# A nanobody against a DUF968 domain protein

The target is a DUF968 domain-containing protein from Enterobacteriaceae.

Target sequence: KTVVSIAVDPESPESFMRRPKRCRWVNEKYTRWVKTQPCACCGKPADDPHHLIGHGQGGMGTKSHDIFTLPLCREHHNELHADPLAFEKKYGSQIELIFRFLDHAFATGVLG

Starting nanobody, numbered sequentially rather than by an antibody scheme: EVQLVESGGGLVQAGGSLRLSCVASGITIKNVPMAWYRQPPGNERDWVATIGIGTTDYADSVKGRFTVSRDNAKNTLYLQMNSLEPEDTATYYCWDTGYLIWGQGTLVTVSS

Backbone model:
Amino acid sequence: KTVVSIAVDPESPESFMRRPKRCRWVNEKYTRWVKTQPCACCGKPADDPHHLIGHGQGGMGTKSHDIFTLPLCREHHNELHADPLAFEKKYGSQIELIFRFLDHAFATGVLG
Amino acid sequence: EVQLVESGGGLVQAGGSLRLSCVASGITIKNVPMAWYRQPPGNERDWVATIGIGTTDYADSVKGRFTVSRDNAKNTLYLQMNSLEPEDTATYYCWDTGYLIWGQGTLVTVSS
Repeated sequence: KTVVSIAVDPESPESFMRRPKRCRWVNEKYTRWVKTQPCACCGKPADDPHHLIGHGQGGMGTKSHDIFTLPLCREHHNELHADPLAFEKKYGSQIELIFRFLDHAFATGVLG
Repeated sequence: EVQLVESGGGLVQAGGSLRLSCVASGITIKNVPMAWYRQPPGNERDWVATIGIGTTDYADSVKGRFTVSRDNAKNTLYLQMNSLEPEDTATYYCWDTGYLIWGQGTLVTVSS
């Protein structure tokens, strides 16, 4: 059974900086587990985990945090990247989908 | 309360047939993508079949032998399994894409 803990460090060195650098949370154990889950749109096997795009996340060659990922099959993954606005009108926002998926991850004990 | 309950598993001889049921309560499955997965003993959970809106799809290993269907009036998903082989031995789970939940599973054992 996969279990992923979230680290808490209130004494991080960046906590006192005037303009702290944005640190991406990376957890390969979590994203490997995400890849094993059914596509959030159709229930077929997922492809590589989809990282949240837009909504103030990503850009300039960066990915969002690994906690903000969804299992999507190749077809729905491609559909999302081709037209994020159309995708979100059809299936719901990426934020809503990720919230539901995180709830699933906590409910099954993967996150804790 | 949202629940998926599988039934219909059991011991069957190779070449035989079984029909699995997945009864949903607390949600409607009409127009919701649903899937069957299976977990062979000691192995990972593998995709078997998906039913969408007017579409079905199957893993290569079961295509032509298994049929997924649903009865909206009974709020029930089915998996008809024909020409069963010992490698079909597994616990079978249904998956609901709307609520991102698994059922409890039903064991199918195929003897030679």

Every structure and verdict here is computed, and no affinity has been measured.

## CDR3 and the target's helix

The binder's G98, in CDR3, makes a backbone hydrogen bond to target R100. Is the nanobody a worse binder after G98K?

Prediction: No, it binds better. K98 keeps that bond, and binder W102 gains one to target Q37, while binder P33 and W95 each lose a contact. The lysine adds no contact of its own, so it may help by restraining a backbone that glycine left flexible. G98K enters the working design.

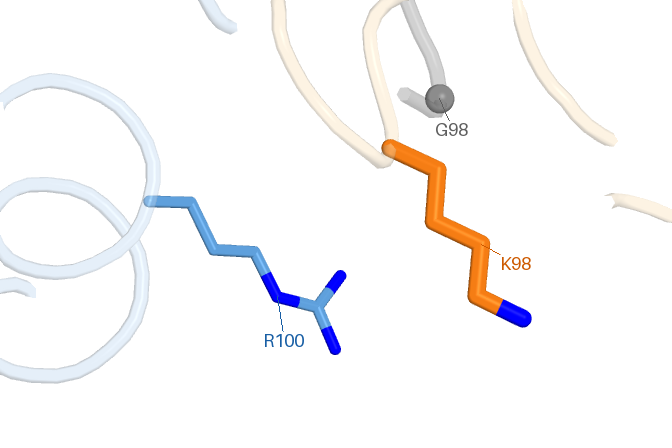
G98K beside target R100, with the old side chain gray, the new one orange and the target's residues blue. Each close-up shows one of several predicted models, with close polar atoms joined by dashes; some don't hold up in repeat predictions, and the text doesn't count them.

Further along CDR3, binder I101 only grazes target H104. Is I101Y affinity-enhancing, affinity-reducing or affinity-neutral?

Prediction: Affinity-reducing. The tyrosine finds no lasting partner, and binder L100 gains target H104 but loses A40. The larger ring may shift its neighbour without contributing anything itself. I101 stays.

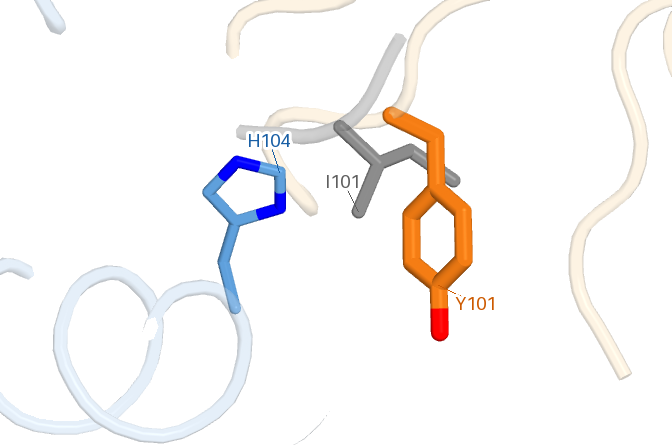
I101Y with target H104.

Binder W95 rests on target P38 and G43, and binder L100 on target A40, R100 and F101. Does W95V+L100S bind more tightly than the working design?

Prediction: No, less tightly. V95 has no stable contact, and S100 reaches only target H104, through packing and a backbone hydrogen bond. Both substitutions remove hydrophobic bulk, a likely cause of the loss, but their shares cannot be separated. Neither is kept.

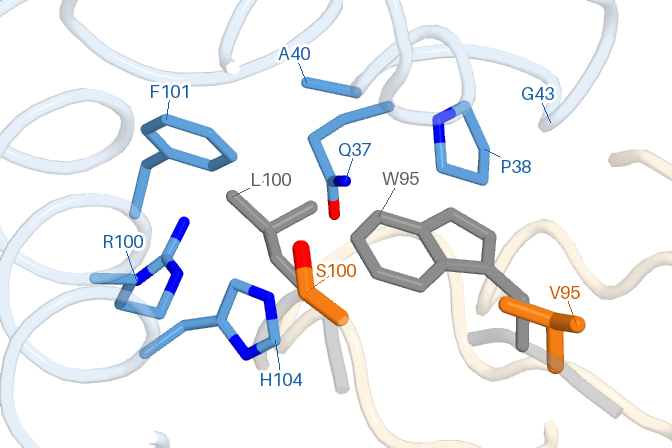
W95V+L100S with target Q37, P38, A40, G43, R100, F101 and H104.

## Around the target's cysteine-rich loop

Binder T97 in CDR3 lies against target A40, C41 and C42. How does T97I change binding?

Prediction: It leaves binding about as it is. I97 touches target C41, C42 and G43, while binder K98 comes close to the like charge of target R100. Isoleucine branches as threonine does and seems to fit, which suggests the hydroxyl is dispensable. The working design keeps T97.

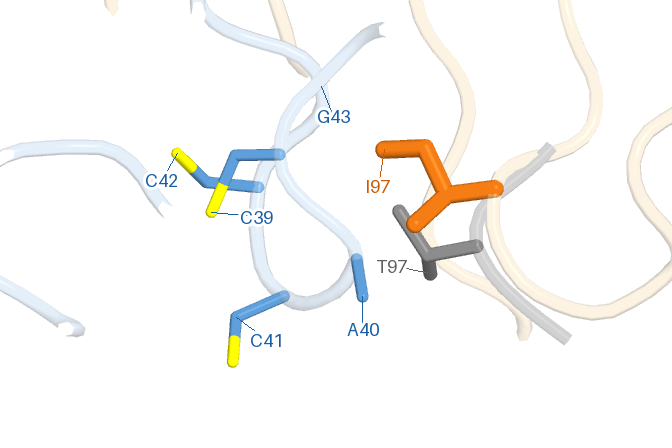
T97I with target C39, A40, C41, C42 and G43.

The next candidate pairs that substitution with one at binder T50, a CDR2 residue touching target G43 and K44. Does T50P+T97I sacrifice binding strength?

Prediction: Yes, a great deal, and no reliable bound arrangement emerges. Since T97I alone is tolerated, suspicion falls on T50P. Proline lacks a backbone NH and may distort the strand that faces the target's loop. The pair is dropped.

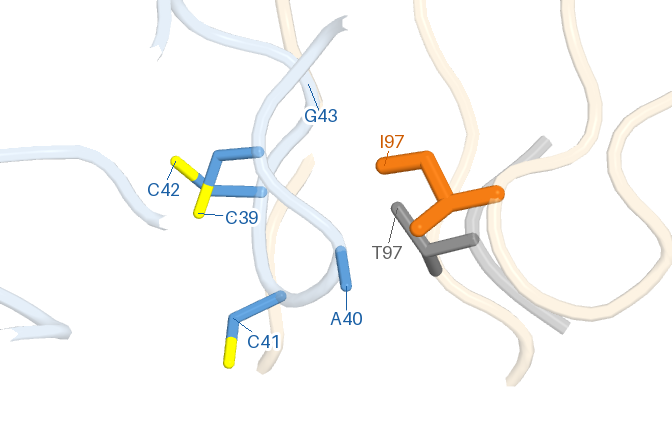
T97I, one of this candidate's two substitutions, with target C39, A40, C41, C42 and G43.

Binder A35 in CDR1 sits against target G43, and binder K98 has its backbone bond to target R100. Would A35T+K98Y outcompete the working design?

Prediction: No, it would plausibly lose by a wide margin. The modelled complex is too uncertain to read contacts from. Threonine could crowd the close approach to G43, or tyrosine could disturb CDR3, but neither is tested alone. Both are discarded.

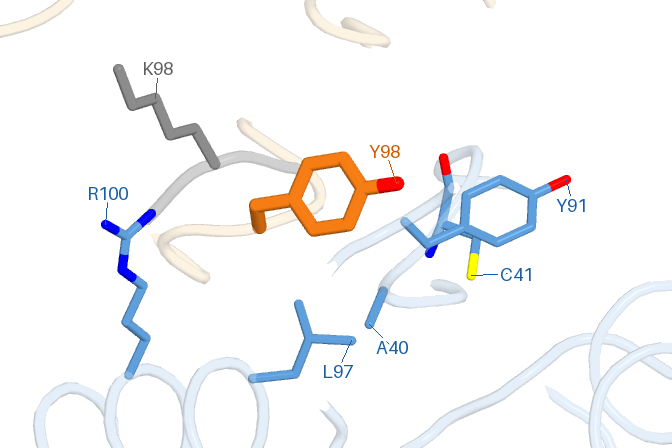
K98Y, with the variant laid onto the earlier design's pose, shown with target A40, C41, Y91, L97 and R100.

Return to binder T97, nestled against target A40, C41 and C42. Is the nanobody a worse binder after T97F?

Prediction: Yes, far worse, with no trustworthy placement on the target. A site that accepts threonine and isoleucine probably lacks room for a rigid aromatic ring. T97 remains.

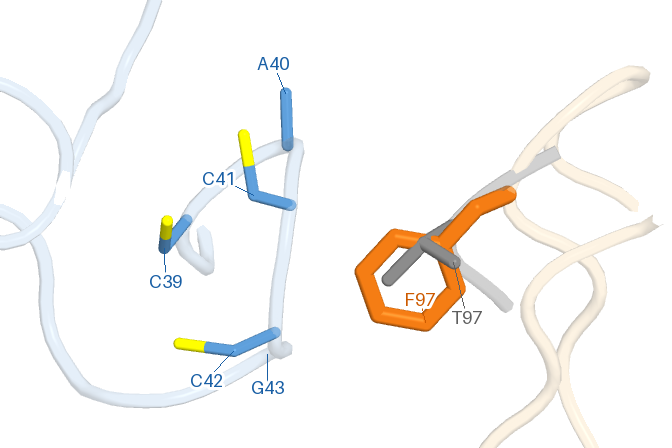
T97F with target C39, A40, C41, C42 and G43.

## The helix face and target K44

Binder L100 touches target A40 in the loop and R100 and F101 in the helix. Does L100M enhance affinity, reduce it or leave it unchanged?

Prediction: It enhances affinity. M100 keeps all three partners, reaches target L97 and makes a backbone hydrogen bond to target H104. Binder W95 regains H104 too, although the hydrogen bonds from binder K98 and W102 disappear. Methionine's longer, flexible chain probably follows this largely nonpolar surface better than branched leucine does. The working design now carries G98K+L100M.

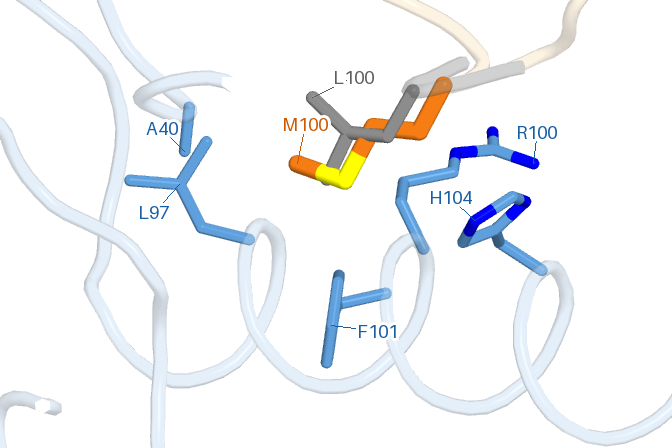
L100M with target A40, L97, R100, F101 and H104.

In CDR2, binder D57 lies against target K44 and forms a salt bridge with it. Does the D57N variant bind more tightly than the working design?

Prediction: No, about as tightly. N57 still touches K44, but the salt bridge is gone. The charge pair seems to add little, perhaps because water competes for both partners. D57 is retained.

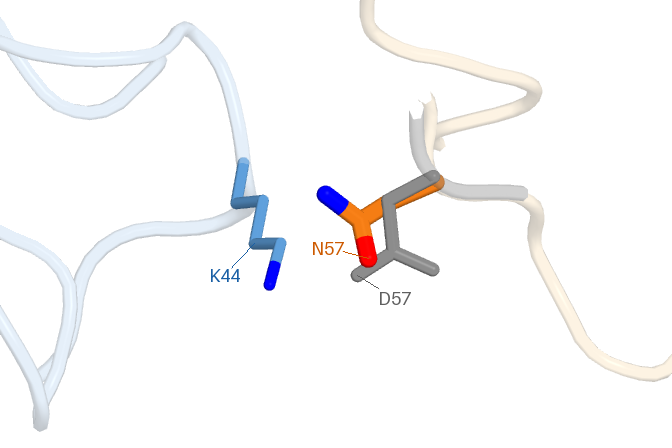
D57N with target K44.

Binder M34 in CDR1 just brushes target C42, and binder Y99 in CDR3 leans on target R100. What does M34N+Y99W do to binding?

Prediction: It leaves binding much the same. N34 has no persistent contact, and W99 takes over the packing on R100. One aromatic ring apparently stands in for another, and the faint C42 contact seems little missed, though opposing effects could cancel. Neither substitution is carried forward.

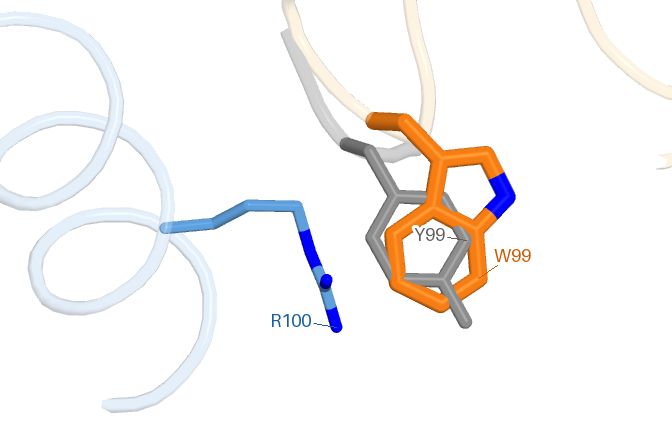
Y99W with target R100.

Besides Y99's contact with target R100, consider binder M100, which spans target A40, L97, R100 and F101 and bonds through its backbone to H104. Does Y99Q+M100D give up binding strength?

Prediction: Yes, heavily, and the binder can no longer be placed with confidence. M100D is the likelier cause, since a short, charged side chain is costly to bury against leucine and phenylalanine. With Y99Q also present, that remains an inference. The working design is unchanged.

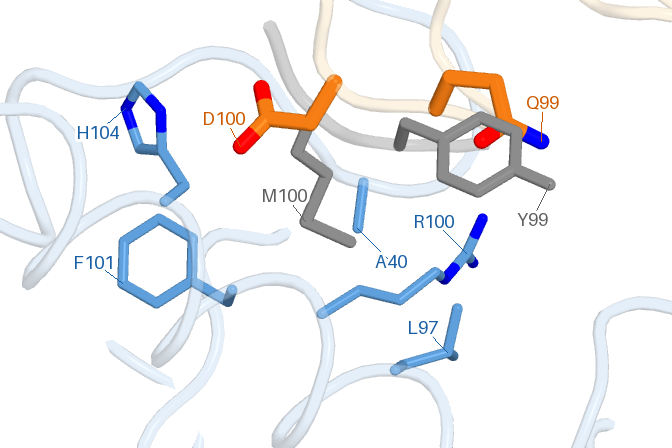
Y99Q+M100D with target A40, L97, R100, F101 and H104.

## Across the three CDR loops

Binder K30 in CDR1 has no regular contact with the target. Would K30R outcompete the working design?

Prediction: Plausibly not; they look evenly matched. R30 also makes no lasting contact, and the positive charge is conserved, so the target probably sees little difference. The substitution is set aside.

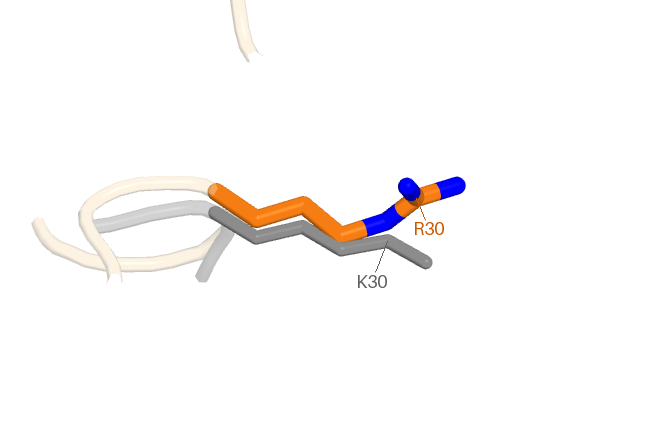
K30R, with no target residue near enough to be drawn.

Binder T97 still sits against target A40, C41 and C42. Does the nanobody bind worse after T97W?

Prediction: Yes, much worse. W97 hydrogen-bonds to the backbone of target A40 and touches C41 and R100, while binder Y99 and M100 both lose target R100, and binder W95 trades target H104 for G43. As with phenylalanine, the ring is probably too large, and a new hydrogen bond does not repay the disruption to its neighbours. Threonine stays.

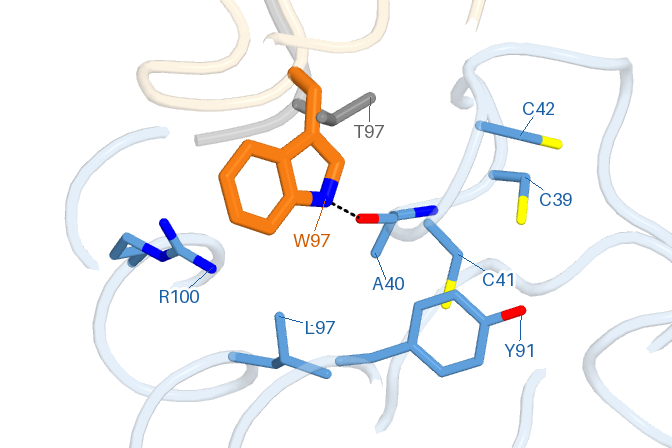
T97W with target C39, A40, C41, C42, Y91, L97 and R100.

Binder I53 in CDR2 makes no sustained contact with the target. Should I53V be classed as affinity-enhancing, affinity-reducing or affinity-neutral?

Prediction: Affinity-neutral. V53 likewise stays clear of the target, so trimming one carbon presumably changes little at the interface. I53 is kept.

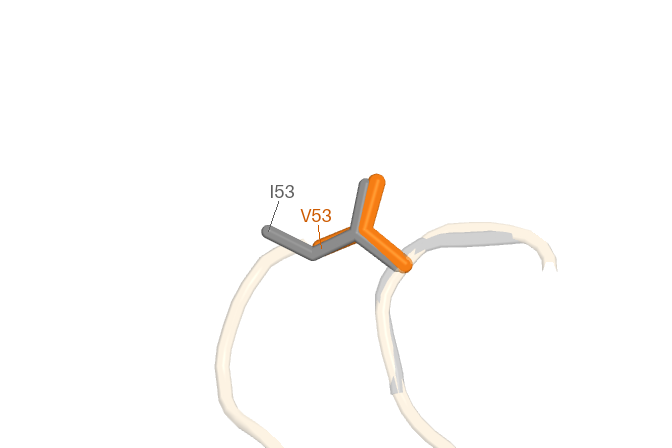
I53V, with no target residue close enough to be shown.

Back in CDR3, the ring of binder Y99 rests on target R100. Does Y99P grip the target more tightly than the working design?

Prediction: No, about equally. P99 has no steady partner. Binder K98 recovers its backbone bond to target R100, while binder T97 loses target A40 and binder T50 loses C42. The ring's packing appears expendable, and this turn seems able to accommodate proline. The candidate is not adopted.

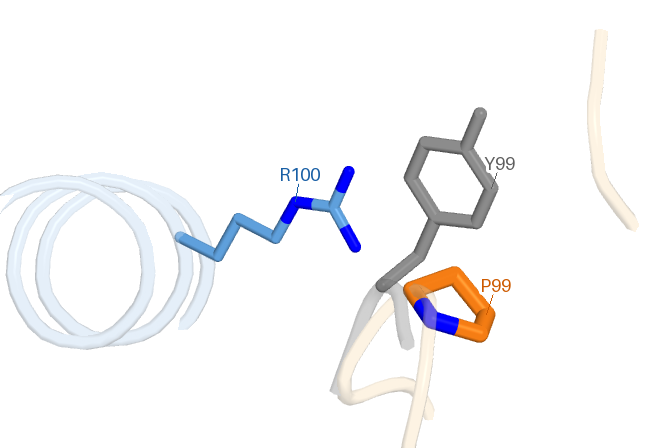
Y99P with target R100.

Now take binder K30, which stays clear of the target, together with binder Y99, which touches target R100. How does K30R+Y99R change binding?

Prediction: It boosts binding. Neither arginine holds a stable contact, and binder A35 loses target G43 while binder T50 loses C42, so the contacts do not explain the gain. K30R alone is neutral, which points to Y99R or to the combination. Both join the working design.

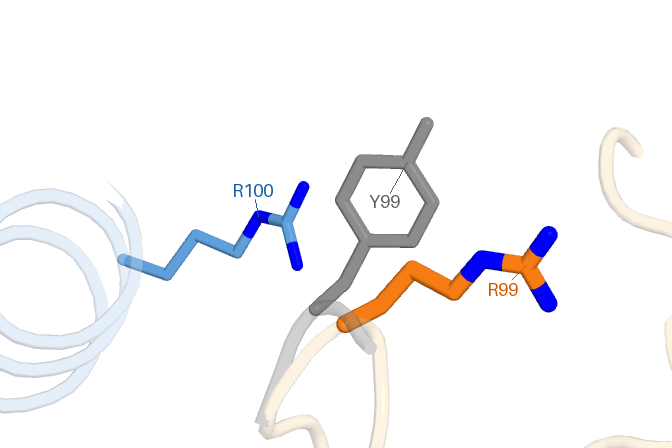
Y99R with target R100.

## The whole interface

The best design overall is K30R+G98K+Y99R+L100M. It has a confidently modelled interface and is predicted to bind far better than the starting nanobody.

Final sequence: EVQLVESGGGLVQAGGSLRLSCVASGITIRNVPMAWYRQPPGNERDWVATIGIGTTDYADSVKGRFTVSRDNAKNTLYLQMNSLEPEDTATYYCWDTKRMIWGQGTLVTVSS

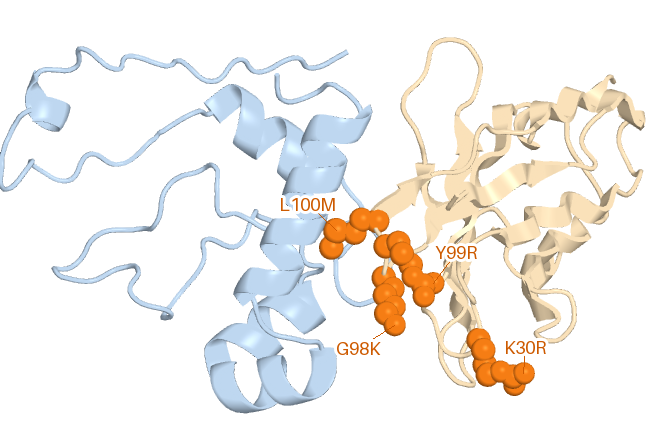
The final complex, with the target pale blue, the binder pale orange and the side chains that differ from the start as orange spheres.

The predictions favor a binder that covers both the target's loop from P38 to P45 and its helix around R100, F101 and H104. Binder position 100 bridges the two and does best with a long, flexible, nonpolar side chain, methionine among those tried. Position 97 needs a compact residue, threonine or isoleucine, against target C41 and C42.

The binder's aromatic residues supply the surrounding surface. Y37, W95 and W102 gather on target P38, Y37 hydrogen-bonds to the backbone of target G43, and W47 covers target K44 and P45. Of these, only W95 is varied, and only in a pair. Binder P33 touches target C42, and binder T50 lies on target G43 and K44.

Lysine is favored over glycine at binder position 98. Position 99 accepts varied side chains, with arginine in the best design. Conservative changes at 30, 53 and 57 make little predicted difference, even when the salt bridge to target K44 is lost.

The predictions argue against aromatic rings at binder position 97, tyrosine at 101 and, very likely, proline at 50. On the weaker evidence of paired substitutions, they also disfavor shrinking W95, placing a short polar or acidic residue at 100, and combining A35T with K98Y.